# Side-chain edits to a nanobody against a catechol 2,3-dioxygenase-like enzyme

A glycine just past the end of a helix marked the site, offering a binder bare backbone with no side chain in the way. The target was a catechol 2,3-dioxygenase-like enzyme of the lactoylglutathione lyase family, from Pseudomonadota, and the binder was a 119-residue nanobody. All structures and outcomes here were computed rather than measured, and real binding may differ.

Target sequence: MGTHAHDTNGAIAERLASPEEICTRKRDALTKKNCFLEGNEKMFSHVMIGTNDLEKAKAFYDNLLGTLGVPPGIVDRHRIFYRTKTGTFSVTKPIDGKPATFANGGTIGFAATSPEEANAWHASGIANGGTTCEEPPGIRGMGDLKLHCAYLRDPDGNKLCAVYRVPKA

Starting nanobody: QVQLVESGGGLVQAGGTLKLSCAASGSTSSIDMMAWYRQAPGKQRELVASIYGNGFKYYADSVKGRFTISKDNAENTLYLRMNSLKPEDTAVYYCKARVIEEDEPVGYWGQGTQVTVSS

Computed backbone of the complex, before any changes:
Amino acid sequence: MGTHAHDTNGAIAERLASPEEICTRKRDALTKKNCFLEGNEKMFSHVMIGTNDLEKAKAFYDNLLGTLGVPPGIVDRHRIFYRTKTGTFSVTKPIDGKPATFANGGTIGFAATSPEEANAWHASGIANGGTTCEEPPGIRGMGDLKLHCAYLRDPDGNKLCAVYRVPKA
Amino acid sequence: QVQLVESGGGLVQAGGTLKLSCAASGSTSSIDMMAWYRQAPGKQRELVASIYGNGFKYYADSVKGRFTISKDNAENTLYLRMNSLKPEDTAVYYCKARVIEEDEPVGYWGQGTQVTVSS
Repeated sequence: MGTHAHDTNGAIAERLASPEEICTRKRDALTKKNCFLEGNEKMFSHVMIGTNDLEKAKAFYDNLLGTLGVPPGIVDRHRIFYRTKTGTFSVTKPIDGKPATFANGGTIGFAATSPEEANAWHASGIANGGTTCEEPPGIRGMGDLKLHCAYLRDPDGNKLCAVYRVPKA
Repeated sequence: QVQLVESGGGLVQAGGTLKLSCAASGSTSSIDMMAWYRQAPGKQRELVASIYGNGFKYYADSVKGRFTISKDNAENTLYLRMNSLKPEDTAVYYCKARVIEEDEPVGYWGQGTQVTVSS
């Protein structure tokens, strides 16, 4: 069972032994807190988008996501995987053999840790075959939030954003 | 653990040139990005330039065309060659190295070197 498909029941079977037993053993392995506190809520396991040229996509995303500290992608047949602790970003040639298209109105947002990181992400994308879109990198208001956003389209037209949440004063 | 030591700062006349160095030691094989930041009195620390493991370089608009970042991987030393210096470039310059530890980026900083550009 892959992470996108149903897990092999591991989530249910992760009922741990008594909290004290598991926490003592896993505390030495830095897992005790997770057993007791239950992790933060999760929304996404992964996102997958399409490409018409897997090698070109890998060159683009390796450079782009490298600015965010993400290691080079792992190729598995017709797919590339960029795995992080908070989720997986994936690129695929469509399995039905038809051309990949981008979703009109869709955007994939990547978390940046500073405005400068988002700007470096944007500059890397432009240098490696992406195109800028939307407004130039800068601050956007979204209700109570201020966000530093930078927007790109990848070589297949998929829309991307790097977002830094500006801390409230 | 990574340790960073900056050198090469000093006093220079406007229009002059300086070359900063940052020697990295410790667990340097895990560094995936290095950068120069600067902080003028009363201002926030700002990125000047960065270089990534794949060779990509980024420059702040205020220094583009005047400053050059480079790295000697054999010596684990980061450089910043600063040409056409202006009084506005006066600041403490800091070296940063980013390391991916347990799948999280961790930043290490040097103690800084003073650059003063007189008019």

Residues were numbered sequentially along each chain, without an antibody scheme. In the starting model, the binder's CDR2 lay across two target helices, one bearing Asn63 and Thr67, the other Asn119, Ala120, Ala123 and Ser124. CDR3 reached the target's loop glycine, Gly69, as well as Glu117 and Lys85, and framework Leu47 touched the target's Glu116. Each mutant was compared with its parent, the best design up to that point.

## CDR1 and the wider interface

Editing the binder's Asp32 to Gln, in CDR1, gave a mutant that came out behind in the prediction. The aspartate had only grazed the target's Gly66 and Gly69, and the longer, neutral glutamine left the complex without a dependable placement. Such marginal contacts did not explain the setback.

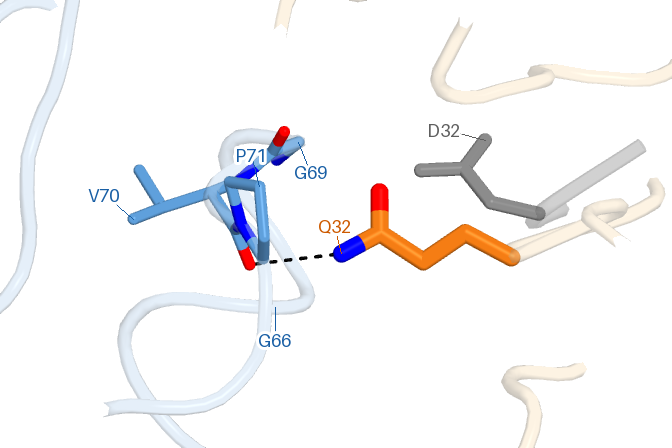
Asp32 to Gln near target Gly66, Gly69, Val70 and Pro71, with the old side chain in gray, the new one in orange and target residues in blue. In every panel, a dashed line is a polar contact in that particular model; only those that persist from model to model count as bonds in the text.

A mutant combining Tyr52 to Thr, Arg98 to Ser and Asp103 to Trp came out far behind. In the parent, Tyr52 had rested on the target's Thr67 and Asp103 on its Lys85. Arg98 had hydrogen-bonded to the backbone of target Gly66 and Thr67, touched Gly69 and formed a salt bridge with Glu117. Serine lacks that reach and charge, but with three edits and no reliable pose, the loss could not be assigned to one position.

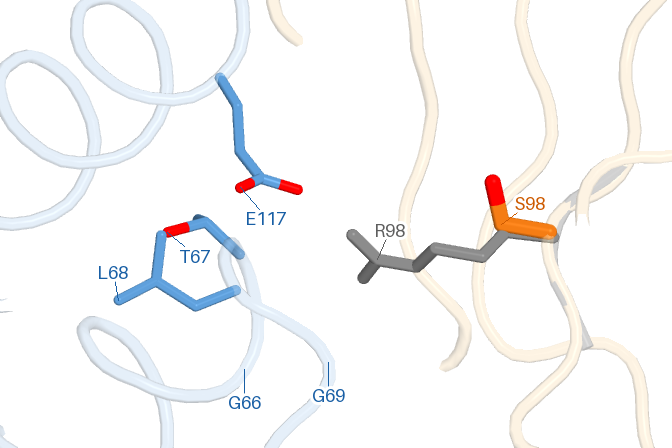
Arg98 to Ser, overlaid on the parent's pose, with target Gly66, Thr67, Gly69 and Glu117.

Three CDR2 edits, Tyr52 to Leu, Asn54 to His and Tyr58 to Arg, together also fell far behind in the prediction. The original residues had supplied, respectively, a contact with target Thr67, a hydrogen bond to Asn63, and cover for Asn119, Ala120 and Ala123. The mutant could not be placed with confidence. Removing two aromatic rings from a surface of small side chains may have been costly, although no edit was isolated.

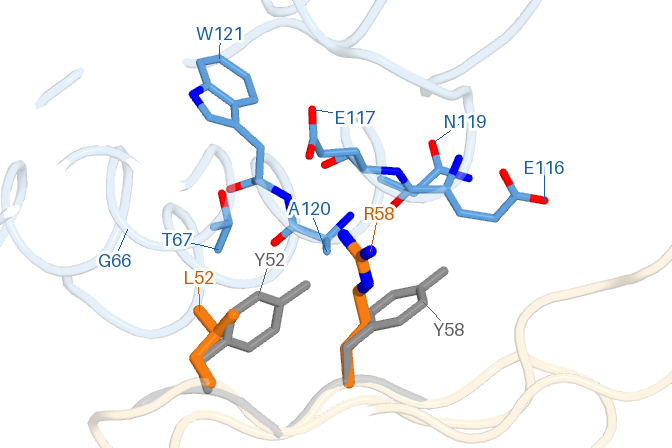
Tyr58 to Arg and Tyr52 to Leu, overlaid on the parent's pose, with target Thr67, Glu116, Asn119 and Ala120.

## Around the Gly69 loop

With Ile100 to Trp, in CDR3, the design came out behind its parent. The isoleucine had lain against the target's Gly69. A flat indole can in principle cover exposed backbone well, but this mutant's pose was too uncertain to show what the ring did.

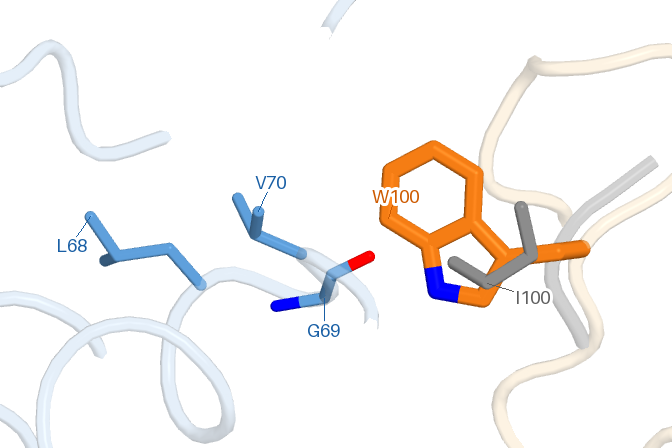
Ile100 to Trp, overlaid on the parent's pose, with target Leu68, Gly69 and Val70.

Asp32 to Gln, Ile100 to Trp and Asp103 to Leu, made together, came out ahead in the prediction, and this mutant became the parent. The pose shifted. Gln32 now lay against the target's Gly69 and Pro71, while Trp100 spread from Gly69 over Val70, Pro71 and Thr84. Leu103 kept the aspartate's contact with target Lys85, added Thr84, and formed a backbone-to-backbone hydrogen bond with Lys85. Elsewhere, the binder's Arg98 lost its hydrogen bond to Gly66.

The first two edits had each fallen behind alone, so their value depended on context. Leu103 may have helped settle CDR3 where the indole could cover the nonpolar loop, but it was never tested alone, and the gain belonged to the set.

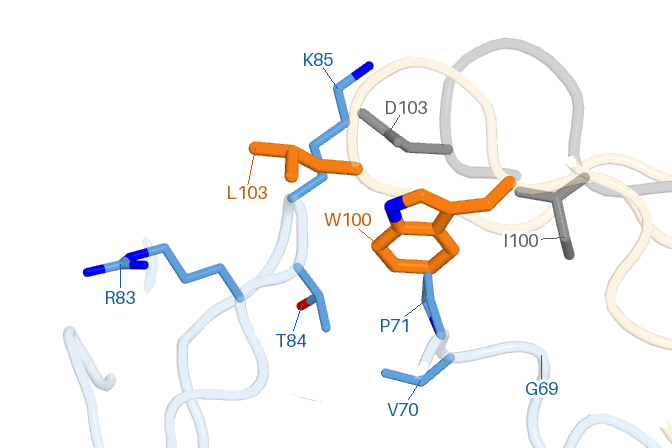
Ile100 to Trp and Asp103 to Leu, with target Gly69, Val70, Pro71, Thr84 and Lys85.

## The helical face and the Lys85 edge

The CDR2 edit Phe56 to Leu put the design far behind the new parent. The phenyl ring had covered the target's Ala123, Ser124 and Ala127, and no trustworthy pose was found with leucine. These small residues leave a shallow stretch of helix, which a broad ring probably covers better than a shorter, branched chain.

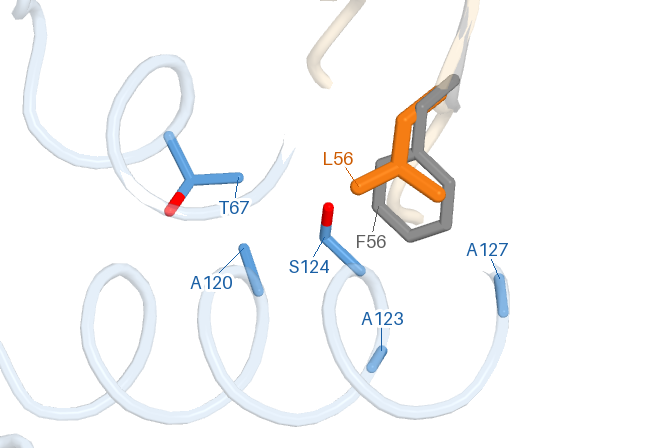
Phe56 to Leu, overlaid on the parent's pose, with target Ala123, Ser124 and Ala127.

Leu103 to Ile, an exchange between isomers, came out far behind in the prediction. The leucine had contacted target Thr84 and Lys85 while its backbone bonded to that of Lys85; the isoleucine mutant's placement was uncertain. Isoleucine branches next to the main chain, which may have disturbed the CDR3 conformation needed for that bond.

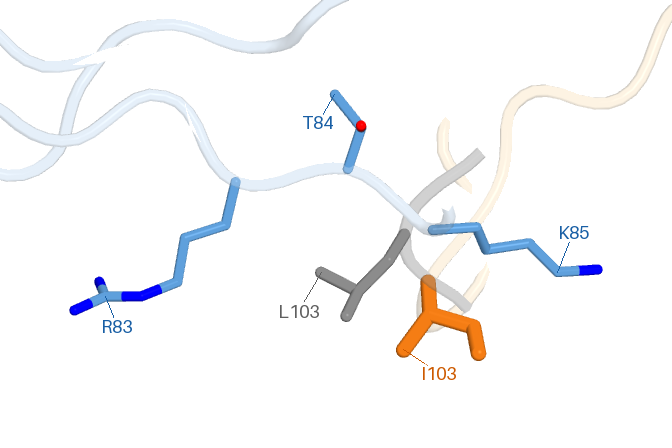
Leu103 to Ile, with target Arg83, Thr84 and Lys85.

Shortening the binder's Tyr58 to Val left the mutant behind its parent. Where tyrosine had spanned target Asn119, Ala120 and Ala123, valine reached only Ala120. The binder's Arg98 also lost its hydrogen bond to the Thr67 backbone. A small nonpolar residue apparently preserved the pose but covered too little of the helix.

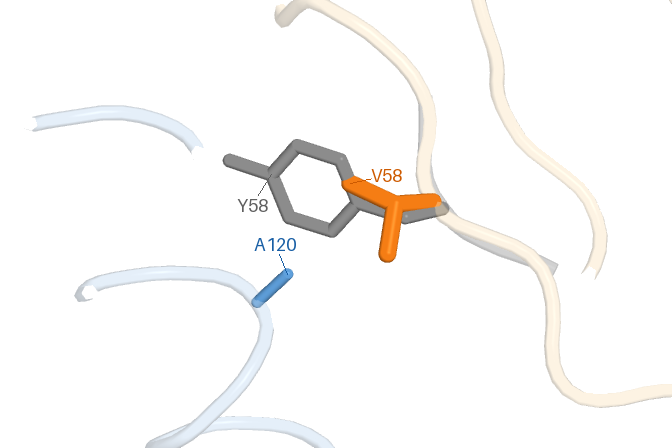
Tyr58 to Val beside target Ala120, with the parent overlaid on the mutant's pose.

At the same position, Tyr58 to Lys came out far behind. The ring's contacts with target Asn119, Ala120 and Ala123 gave way to a complex that could not be modelled reliably. Although the target's Glu116 and Glu117 lay nearby, the patch itself was uncharged and probably a poor seat for a flexible cation.

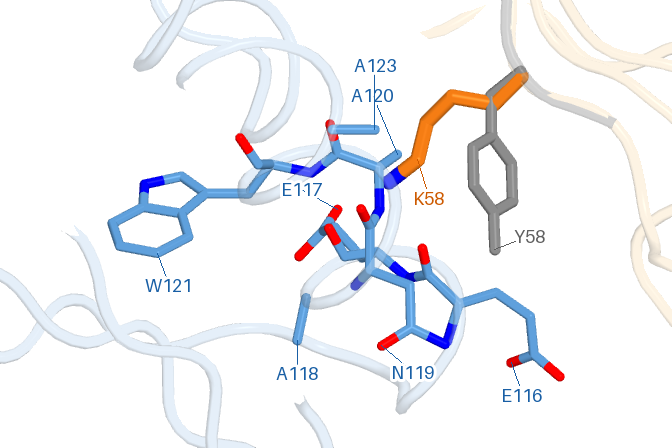
Tyr58 to Lys, overlaid on the parent's pose, with target Glu116, Glu117, Asn119, Ala120 and Ala123.

## The central helix and its flanks

The prediction placed Pro105 to Tyr, in CDR3, far behind the parent. The proline had sat against the target's Gly69, and the mutant had no well-defined pose. Proline is compact and restrains the backbone, so tyrosine could have loosened CDR3, crowded the target loop, or both.

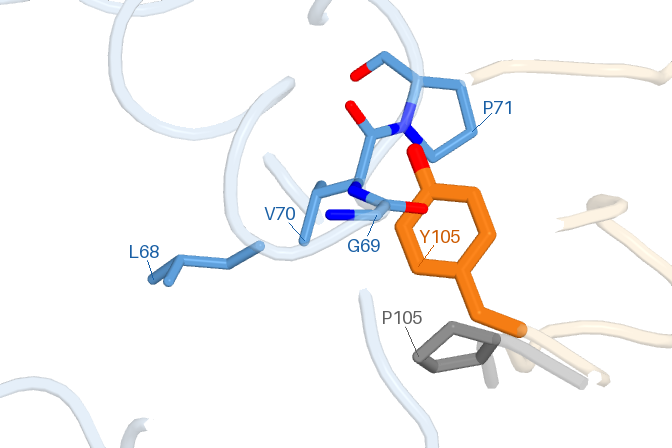
Pro105 to Tyr, overlaid on the parent's pose, with target Leu68, Gly69, Val70 and Pro71.

Tyr52 to Phe came out about level and was not carried forward. The binder's tyrosine had touched target Gly66 and Thr67, whereas phenylalanine touched Thr67 and Ala120. The ring thus stayed on the threonine, and the hydroxyl appeared to contribute little.

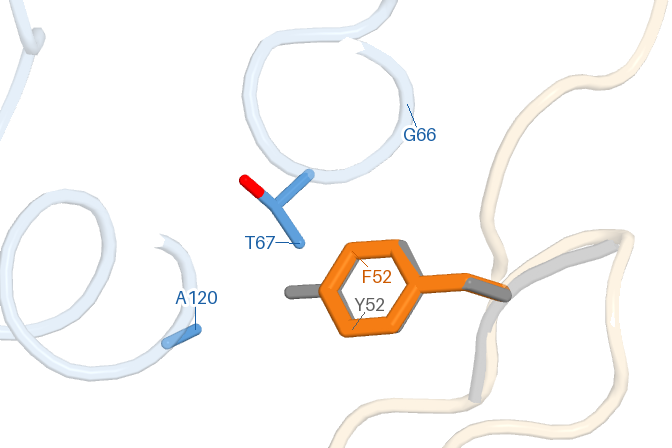
Tyr52 to Phe, with target Gly66, Thr67 and Ala120.

When the binder's Leu103 was edited to Lys, the mutant came out far behind. No credible pose remained to preserve leucine's contacts with target Thr84 and Lys85 or its backbone hydrogen bond. A positive charge close to the target's Arg83 and Lys85 was a plausible source of repulsion.

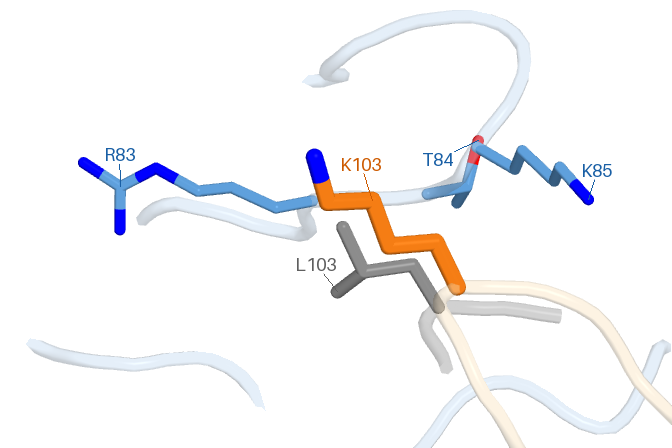
Leu103 to Lys, overlaid on the parent's pose, with target Arg83, Thr84 and Lys85.

Trp100 to Met likewise landed far behind in the prediction. The binder's indole had covered target Gly69, Val70, Pro71 and Thr84, and the methionine mutant could not be docked convincingly. Methionine is nonpolar but narrow and flexible, suggesting that this parent's shifted pose relied on the ring's breadth.

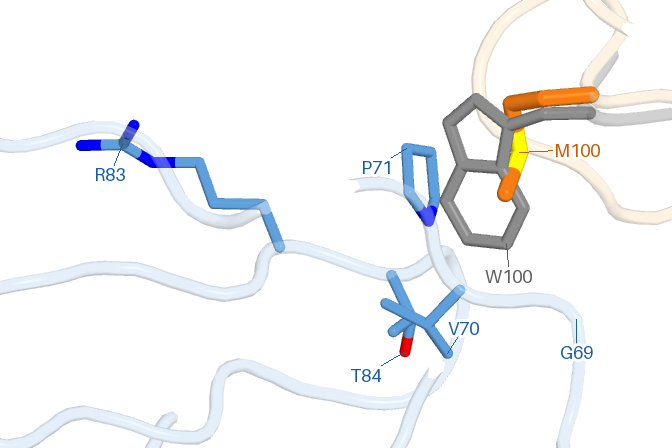
Trp100 to Met, overlaid on the parent's pose, with target Gly69, Val70, Pro71 and Thr84.

A CDR2 mutant carrying Tyr52 to Gln, Asn54 to Leu and Tyr58 to Trp came out far behind. It removed the ring over target Gly66 and Thr67, took away the amide that bonded to Asn63, and enlarged the ring over Asn119, Ala120 and Ala123. The resulting pose was unreliable, and the combination left open whether tryptophan alone would suit position 58.

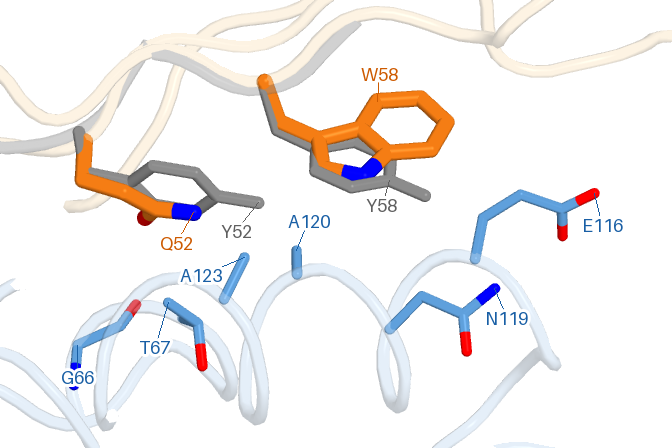
Tyr58 to Trp and Tyr52 to Gln, overlaid on the parent's pose, with target Gly66, Thr67, Asn119, Ala120 and Ala123.

## CDR3 and the charged residues

Leu103 to Tyr was roughly even with the parent in the prediction, so leucine was retained. Tyrosine kept the contacts with target Thr84 and Lys85, preserved the backbone hydrogen bond, and also reached Arg83, with no evident gain. Like leucine, it is uncharged and unbranched at the beta carbon, which may explain why it was tolerated where isoleucine and lysine were not.

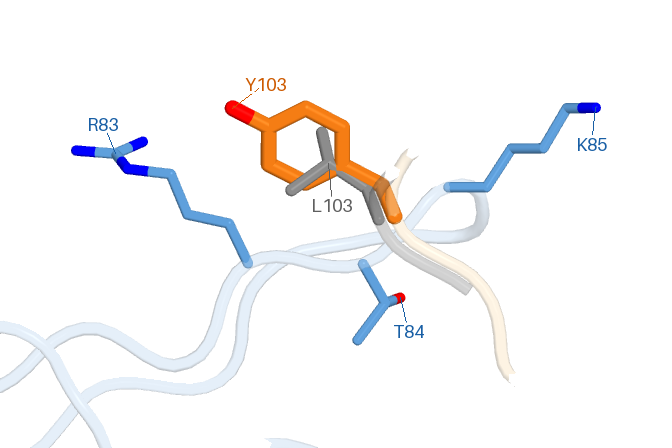
Leu103 to Tyr, with target Arg83, Thr84 and Lys85.

The binder edit Arg98 to Lys came out far ahead, and this mutant became the parent. Arginine had formed both a salt bridge with the target's Glu117 and a hydrogen bond to the Thr67 backbone; lysine kept only the salt bridge. The contacts therefore did not explain the gain. The smaller charged group may have fitted more easily in the shifted pose, and the hydrogen bond seemed dispensable.

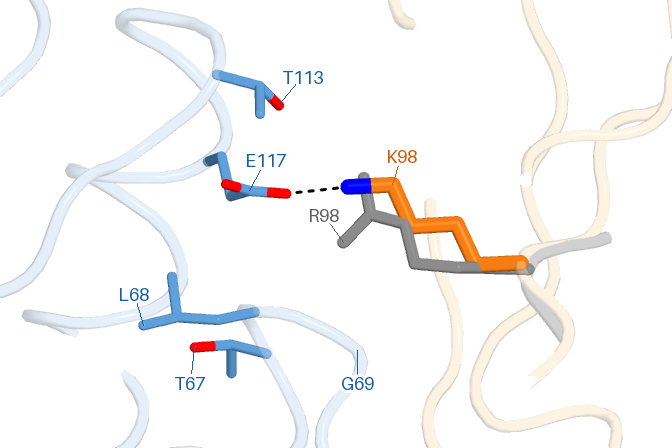
Arg98 to Lys, with target Thr67, Gly69, Thr113 and Glu117.

Phe56 to Met, Glu102 to Leu and Leu103 to Val, in combination, fell far behind that parent. Phe56 had covered target Ala123, Ser124 and Ala127, Glu102 had only brushed Lys85, and Leu103 had lain against Thr84 and Lys85 with its backbone bond. No dependable pose emerged. Losing the ring at 56 and adding a beta branch at 103 both echoed earlier setbacks, but their effects could not be separated.

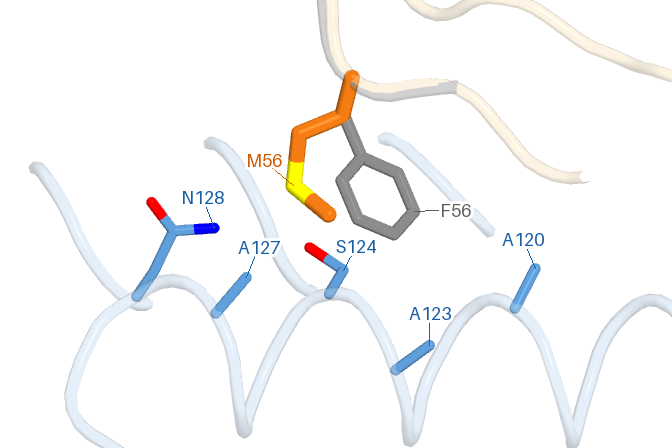
Phe56 to Met, overlaid on the parent's pose, with target Ala123, Ser124 and Ala127.

## The complex as a whole

The best design carried Asp32 to Gln, Arg98 to Lys, Ile100 to Trp and Asp103 to Leu. It came out far ahead of the starting nanobody, and its interface was predicted with confidence.

Best design: QVQLVESGGGLVQAGGTLKLSCAASGSTSSIQMMAWYRQAPGKQRELVASIYGNGFKYYADSVKGRFTISKDNAENTLYLRMNSLKPEDTAVYYCKAKVWEELEPVGYWGQGTQVTVSS

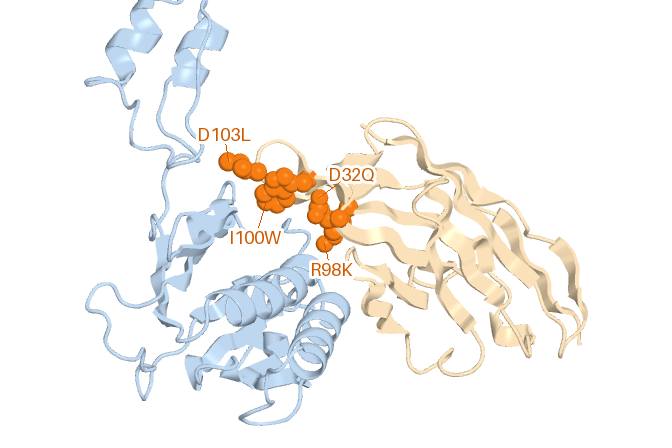
The whole complex, with the target in pale blue, the binder in pale orange and the side chains that differ from the start as orange spheres.

## What the predictions favored

Across the target's helices, the predictions favored aromatic rings: binder Phe56 over Ala123, Ser124 and Ala127, Tyr58 over Asn119, Ala120 and Ala123, and either tyrosine or phenylalanine at 52 against Thr67. The binder's Asn54 kept its hydrogen bond to target Asn63, though it was never edited alone.

Over the target's Gly69 loop, they favored binder Trp100 in the company of Gln32 and Leu103, with proline retained at 105. Binder position 103 suited leucine or tyrosine, both of which kept the backbone bond to target Lys85, a residue also held in a salt bridge by the binder's Glu104. Opposite target Glu117, lysine at 98 was strongly preferred to arginine in this setting.

The edits to avoid, by the same predictions, were trading the rings at 56, 58 or 100 for non-aromatic side chains, placing lysine at 58 or 103, introducing isoleucine at 103, and replacing Pro105 with tyrosine. Gln32 and Trp100 were each disfavored when added alone, so the predictions supported adopting them together with Leu103.